Engineer: The target is a surface antigen from Vibrio thalassae, or possibly one domain of it: MWGGDGDYNIGKFAASNYWSIKDNLVLASKVTVQTSGGDVPFDEKPTLQMRGFNHGRYRNDNILQGQFEGRWTFLPRFGLVAFVGLGETAEAEQDILRQTTIVTKGVGVRWQPLEQKKMNIRVDVVRGPKESALYLSVGEAF

The starting design is a minibinder of 72 residues: SPFIVEIPNSDAGLVTVIEIVPDDDGNYDVTVVEYDKDDEDREKPLFYDEATVTADEAVDIIAQSYNATMNA

In silico complex, binder last:
């Protein structure tokens, strides 16, 4: 959607990887880079997209973030997760990796109380830079 | 500290995200947003609403969103 006073562009590149270390242990990772050129409107600037703070809290022209999660399913319908997120935002591309790193970290549970996949419960407790957050998801998983 | 409730609806391909933040007056700032389930980075809200409400009203919002999702 184009409109407003200036031309701009936003690039987004992400790579995800999943390693099954054991039958019941998975490491997941996602690295995302977002870049901007031109006069990006404030409400369209790239944002850090990690658990642990309000969506849109960390916003700038350039973003580098990584999210790393361990998933351990030690019972048939019950699992634990632990994760960490690292992010940097900057106005100029050359200033990435020279900013204060935004760190989030958390733990959670995953539970499917019925053998059928009609109900999946996910609860995460996450500590961000300034606050903690509690996430609850209840419903058919996707 | 915010409390976030996510209600996925796999049949409609949506997820409803409700964020609840207490304010200094004993009320709650509640944001309700819907996203496409494939919008994993949550960049394109399909619905957005917010209000400052009481605790009972916040519980009602969660319950209404859950019932609407499960009965859709």
């Amino acid at each position: 959607m184009w409109g407003g006073d200036g031309d701009y562009n936003i690039g987004k590149f992400a790579a995800s990887n999943y390693w099954s270390i054991k039958d019941n242990l998975v490491l997941a990772s996602k690295v995302t880079v977002q870049t901007s050129g031109g006069d990006v409107p404030f409400d369209e600037k790239p944002t850090l997209q990690m658990r642990g703070f309000n969506h849109g809290r960390y916003r700038n022209d350039n973003i580098l973030q990584g999210q790393f999660e361990g998933r351990w399913t030690f019972l048939p319908r019950f699992g634990l997760v632990a994760f960490v997120g690292l992010g940097e935002t900057a106005e100029a591309e050359q200033d990435i990796l020279r900013q204060t790193t935004i760190v989030t970290k958390g733990v959670g549970v995953r539970w499917q109380p019925l053998e059928q996949k009609k109900m999946n419960i996910r609860v995460d407790v996450v500590r961000g830079p300034k606050e903690s957050a509690l996430y609850l998801s209840v419903g058919e998983a996707f | 500290s915010p409390f976030i409730v996510e209600i996925p609806n796999s049949d409609a391909g949506l997820v409803t995200v409700i964020e609840i933040v207490p304010d200094d007056d004993g009320n709650y700032d509640v944001t309700v947003v819907e996203y496409d389930k494939d919008d994993e980075d949550r960049e394109k809200p399909l619905f957005y609403d917010e209000a400052t409400v009481t605790a009972d009203e916040a519980v009602d919002i969660i319950a209404q969103s859950y019932n609407a999702t499960m009965n859709a």

How does it sit on the target?

Analyst: It has no placement that can be trusted. All structures and outcomes here are computed, and none has been tested experimentally. Each candidate is compared with the parent, the best design so far.

Engineer: Should I prioritize proline in place of the binder's Asp41?

Analyst: No, predicted binding falls. Proline removes a negative charge and stiffens this loop, but neither version settles on the target, so no contact explains the loss.

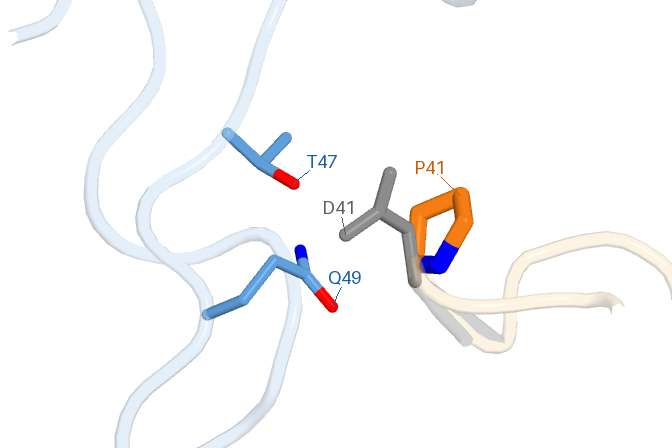
Proline in place of Asp41 near the target's Thr47 and Gln49, with the old binder laid onto the new pose, the old side chain gray, the new one orange and target residues blue. In every panel, a dashed line is a polar contact in that particular model; a bond that most other predictions lack is treated as absent in the text.

Engineer: With leucine in place of the binder's Ser1, would binding suffer?

Analyst: Yes, it is expected to. The start of the chain trades a small hydroxyl-bearing side chain for a greasy one, and the binder's placement stays uncertain.

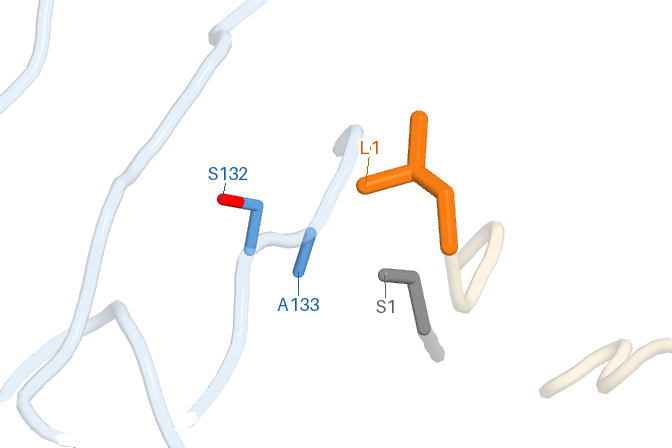
Leucine in place of Ser1, with the target's Ser132 and Ala133.

Engineer: How would valine in place of the binder's Ile7 change engagement?

Analyst: Modelled engagement is about the same, so the parent stays. Both side chains are branched, hydrophobic and suited to this first strand, and neither gives a dependable pose.

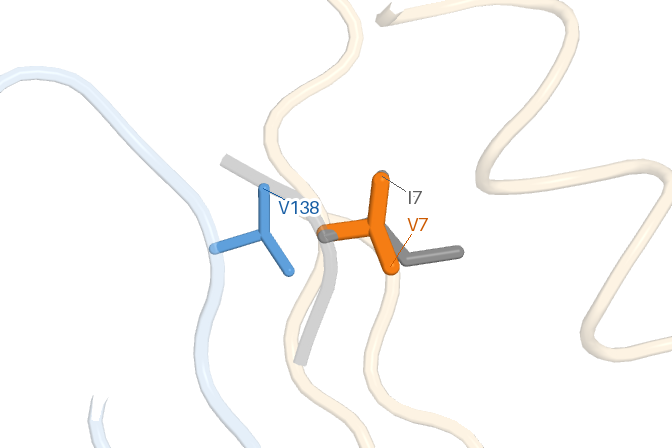
Valine in place of Ile7, with the target's Val138.

Engineer: Is glutamine in place of the binder's Ser1 worth prioritizing?

Analyst: No, computed binding drops, still without a reliable pose. Polar glutamine and nonpolar leucine both lose to serine, which may mean this position prefers something small.

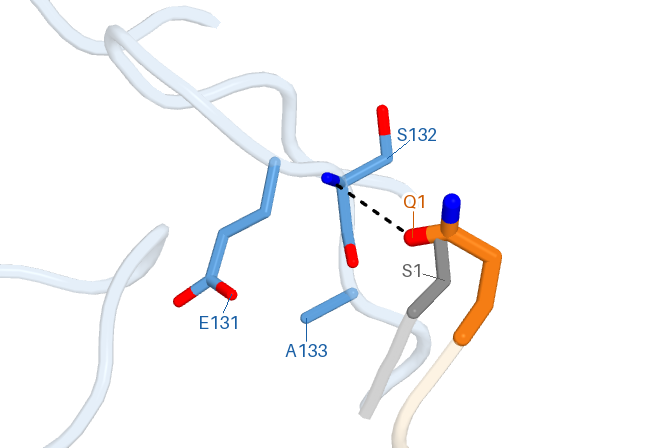
Glutamine in place of Ser1, with the target's Glu131, Ser132 and Ala133.

Engineer: Would glutamate in place of the binder's Arg42 hurt binding?

Analyst: Yes, in the prediction it does. It reverses a charge in an already acidic loop, which could add repulsion within the binder. With no settled pose before or after, that is only a guess.

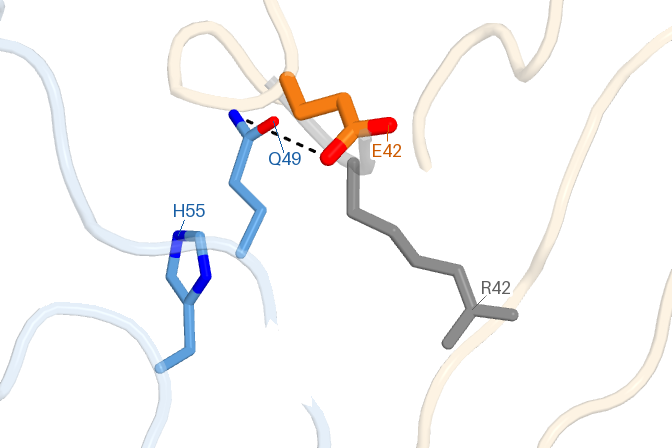
Glutamate in place of Arg42, with the target's Gln49 and His55.

Engineer: What does histidine in place of the binder's Glu6 do to engagement?

Analyst: It weakens predicted engagement. A flexible acid on the first strand becomes a mostly neutral ring, and the binder still finds no definite site.

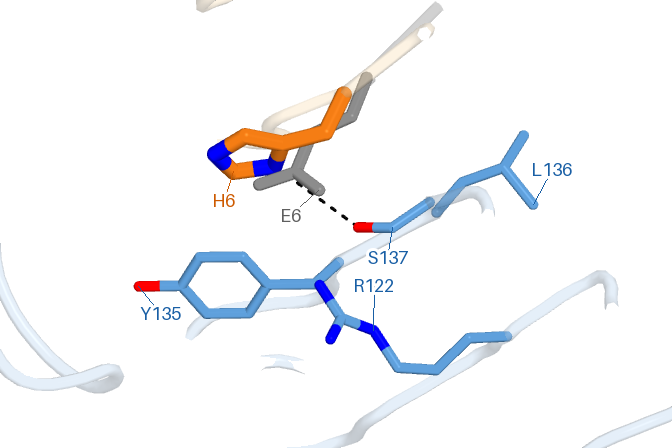
Histidine in place of Glu6, with the target's Arg122, Tyr135, Leu136 and Ser137.

Engineer: Should aspartate in place of that same Glu6 be a priority?

Analyst: No, modelled binding falls, and the pose remains unresolved. Aspartate keeps the charge, so charge alone cannot account for both losses here. Glutamate's longer, flexible side chain may suit the strand better.

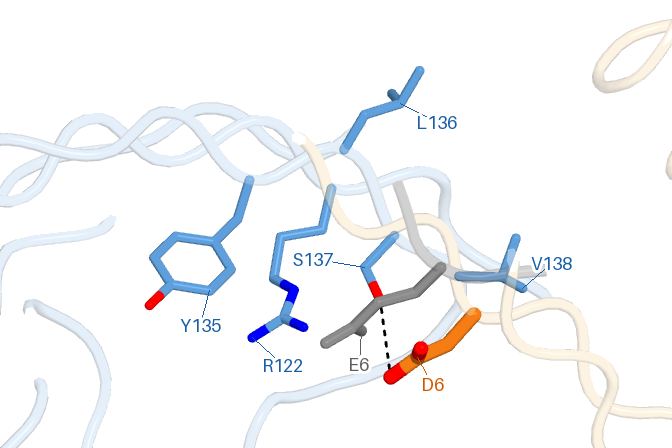
Aspartate in place of Glu6, with the target's Arg122 and Tyr135 through Val138.

Engineer: With glycine in place of the binder's Pro8, would binding suffer?

Analyst: No, it is predicted to improve, and this candidate becomes the parent. The binder now takes a definite position, with the backbone of Gly8 hydrogen bonding to the backbone of the target's Val138 and Glu140. Proline has no amide hydrogen to donate and restricts the chain's shape. Replacing it probably lets the first strand pair along the target's strand, as in a shared beta sheet.

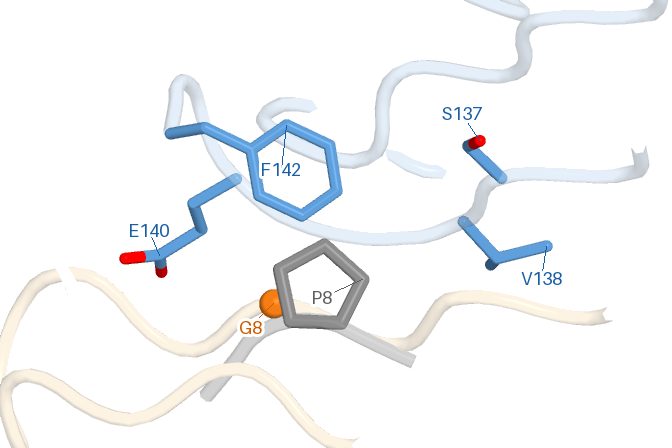
Glycine in place of Pro8, with the target's Ser137, Val138, Glu140 and Phe142.

Engineer: How would arginine in place of the binder's Glu40 affect engagement?

Analyst: It sharply weakens computed engagement. In the parent, this loop residue just grazes the target's Lys30, and with arginine the whole pose becomes uncertain. Losing an acid near a lysine may cost some attraction, though so light a contact hardly explains so large a drop.

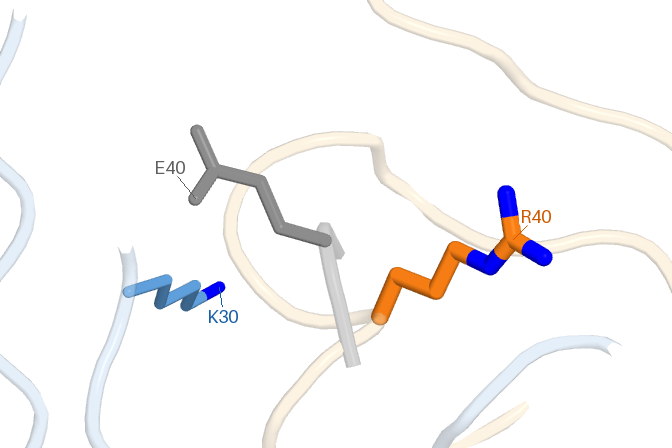
Arginine in place of Glu40, with the target's Lys30.

Engineer: Should I prioritize isoleucine in place of the binder's Val5?

Analyst: No, expected binding falls. Val5, on the first strand, brushes the target's Leu136, while the isoleucine version has no dependable placement. The extra carbon may crowd the strand, but the contacts do not establish that.

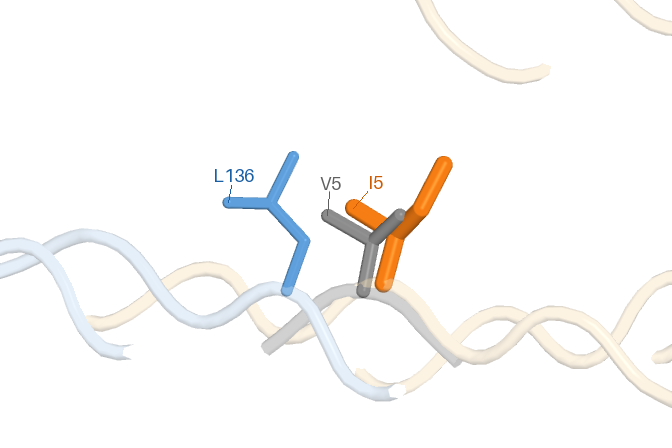
Isoleucine in place of Val5, with the target's Leu136.

Engineer: Would binding suffer with phenylalanine in place of the binder's Glu40?

Analyst: Yes, heavily, according to the prediction. The faint contact with the target's Lys30 goes, along with any settled pose. A neutral ring fares badly just as a positive side chain does, suggesting that glutamate's own contribution matters, perhaps its negative charge.

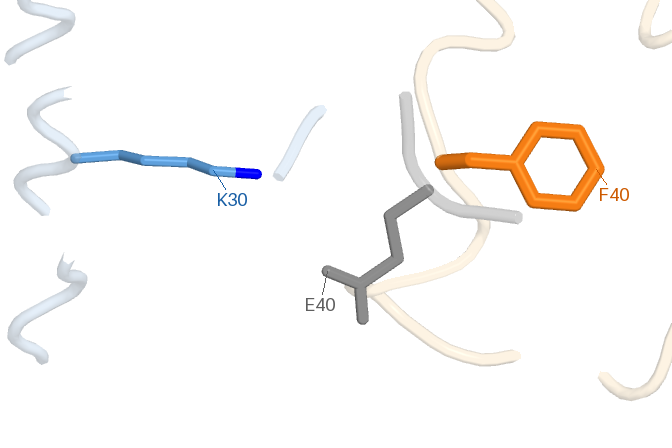
Phenylalanine in place of Glu40, with the target's Lys30.

Engineer: How would tryptophan in place of the binder's Tyr66 change engagement?

Analyst: Predicted engagement is essentially unchanged, and the parent is kept. Tyr66, on the helix, lightly touches the target's Met119 and Val138, whereas the larger ring makes no lasting contact. The backbone hydrogen bond from the binder's Gly8 to the target's Glu140 also goes, without an evident cost.

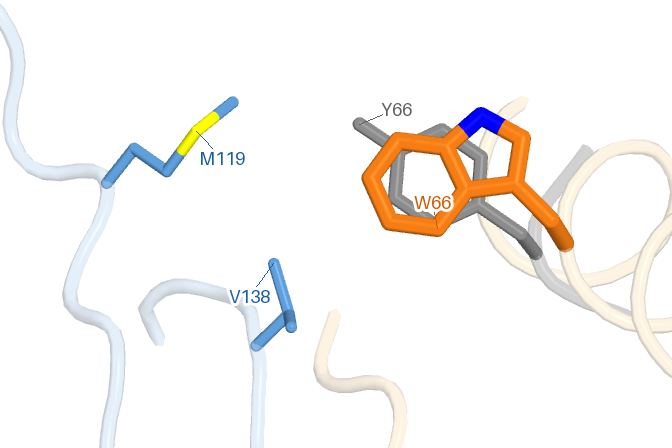
Tryptophan in place of Tyr66, with the target's Met119 and Val138.

Engineer: Does glycine in place of the binder's Ser10 deserve priority?

Analyst: Yes, modelled binding rises, and this is the new parent, carrying Gly8 and Gly10. Ser10 rests against the target's Glu140, while glycine only skims it. Added contact therefore does not explain the gain. Glycine may let the loop after the first strand turn more comfortably.

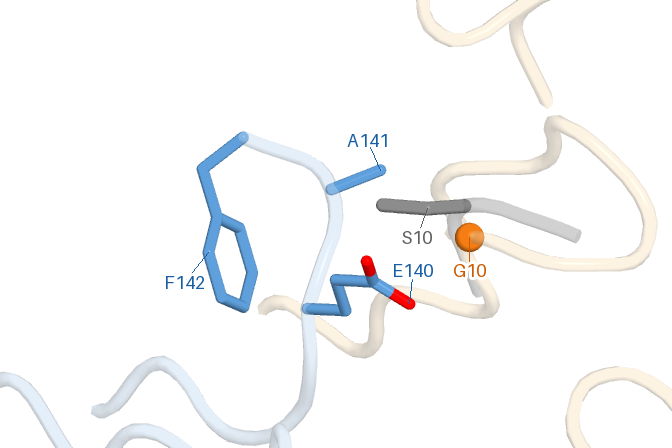
Glycine in place of Ser10, with the target's Glu140, Ala141 and Phe142.

Engineer: Would proline in place of the binder's Glu6 harm binding?

Analyst: Yes, computed binding suffers. In this parent, Glu6 pairs its backbone with the target's Leu136 and Val138, hydrogen bonds to Ser137, and lies against Ser137 and Phe142. Proline holds none of these contacts, and the binder sits differently. Its ring and missing amide hydrogen probably interrupt the strand pairing.

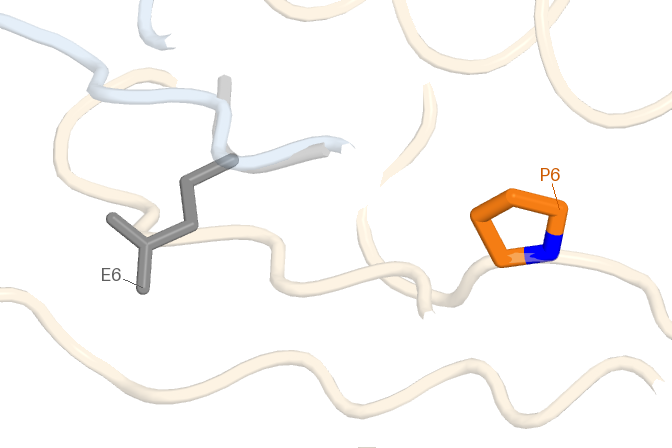
Proline in place of Glu6, with the old binder laid onto the new pose and no target residue close enough to draw.

Engineer: How would glutamine in place of the binder's Glu6, together with aspartate in place of its Asn67, change engagement?

Analyst: They greatly strengthen predicted engagement, and both pass into the parent. Gln6 keeps the backbone bonds to the target's Leu136 and Val138, and still hydrogen bonds to and packs against Ser137, but no longer leans on Phe142. Position 67, on the helix, has no persistent target contact either way. Glutamine preserves the reach that histidine, aspartate and proline lack, which may be why it fits. Still, the contacts do not explain the gain, and neither substitution can be credited alone.

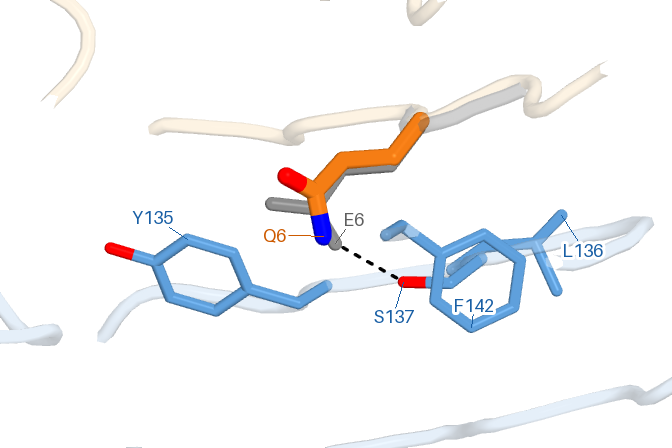
Glutamine in place of Glu6, with the target's Tyr135, Leu136, Ser137 and Phe142.

Engineer: Should I prioritize valine in place of the binder's Ile18?

Analyst: No, predicted binding falls steeply. Neither residue makes steady contact with the target from this spot on the second strand, yet the pose shifts. The binder's Pro2 moves its backbone bond from the target's Leu134 to Ser132, and its Phe3 leaves Leu136 for Ser132. Its Ser1 loses a hydrogen bond to the Ser132 backbone, while its Ile4 gains packing against the target's Phe53. I infer that Ile18 supports the fold that holds the first strand in register.

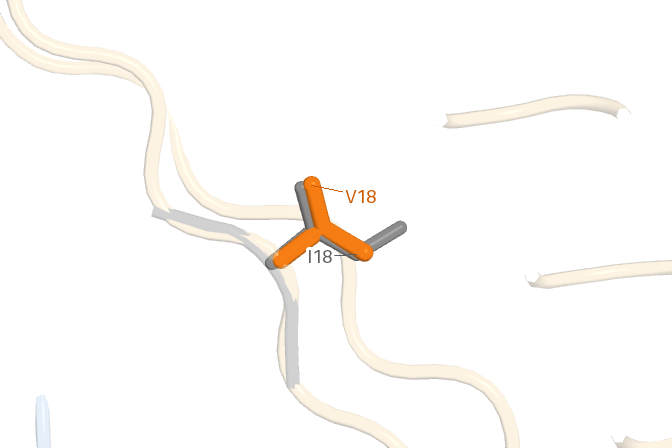
Valine in place of Ile18, with the old binder laid onto the new pose and no target residue near enough to draw.

Engineer: Which design is best overall?

Analyst: The one carrying Gln6, Gly8, Gly10 and Asp67. Its predicted binding is far better than that of the start, and its modelled interface is confident: SPFIVQIGNGDAGLVTVIEIVPDDDGNYDVTVVEYDKDDEDREKPLFYDEATVTADEAVDIIAQSYDATMNA

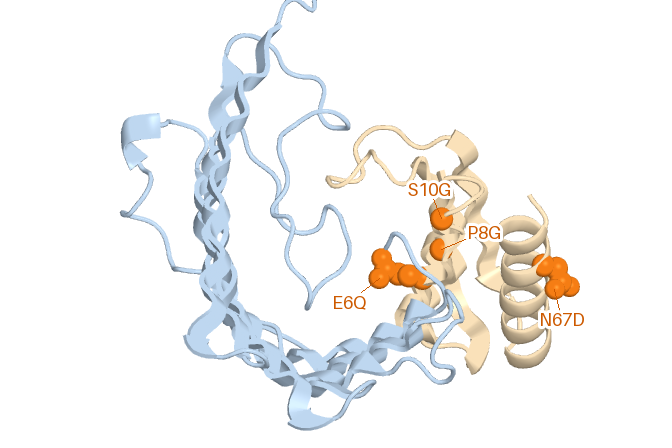
The final complex, with the target pale blue, the binder pale orange and side chains that differ from the start as orange spheres.

Engineer: So what does this target want from a binder?

Analyst: The predictions favor a strand that pairs with the target's backbone from Leu134 to Glu140. The binder's Pro2, Ile4, Gln6 and Gly8 supply that ladder of hydrogen bonds, with Ser1 bonding to the target's Ser132 backbone at one end. Hydrophobic side chains line the pairing, with the binder's Phe3 on the target's Leu134 and Leu136, Ile4 on Tyr135, and Val15 on Ala141 and Phe142. At binder position 6, a long polar side chain suits the target's Ser137.

Around the edges, the binder's Asp11 and Asp41 form salt bridges with the target's Lys118 and Lys12 respectively, although Asp11 also lies near the like-charged Glu140 of the target.

Within the binder, the predictions favor glycine at 8 and 10, a small serine at 1, and keeping Val5, Ile18 and the charged loop of Glu40, Asp41 and Arg42. They argue against proline at 6 or 8, where the backbone has to pair, and against trimming Ile18, even though it makes no steady contact with the target.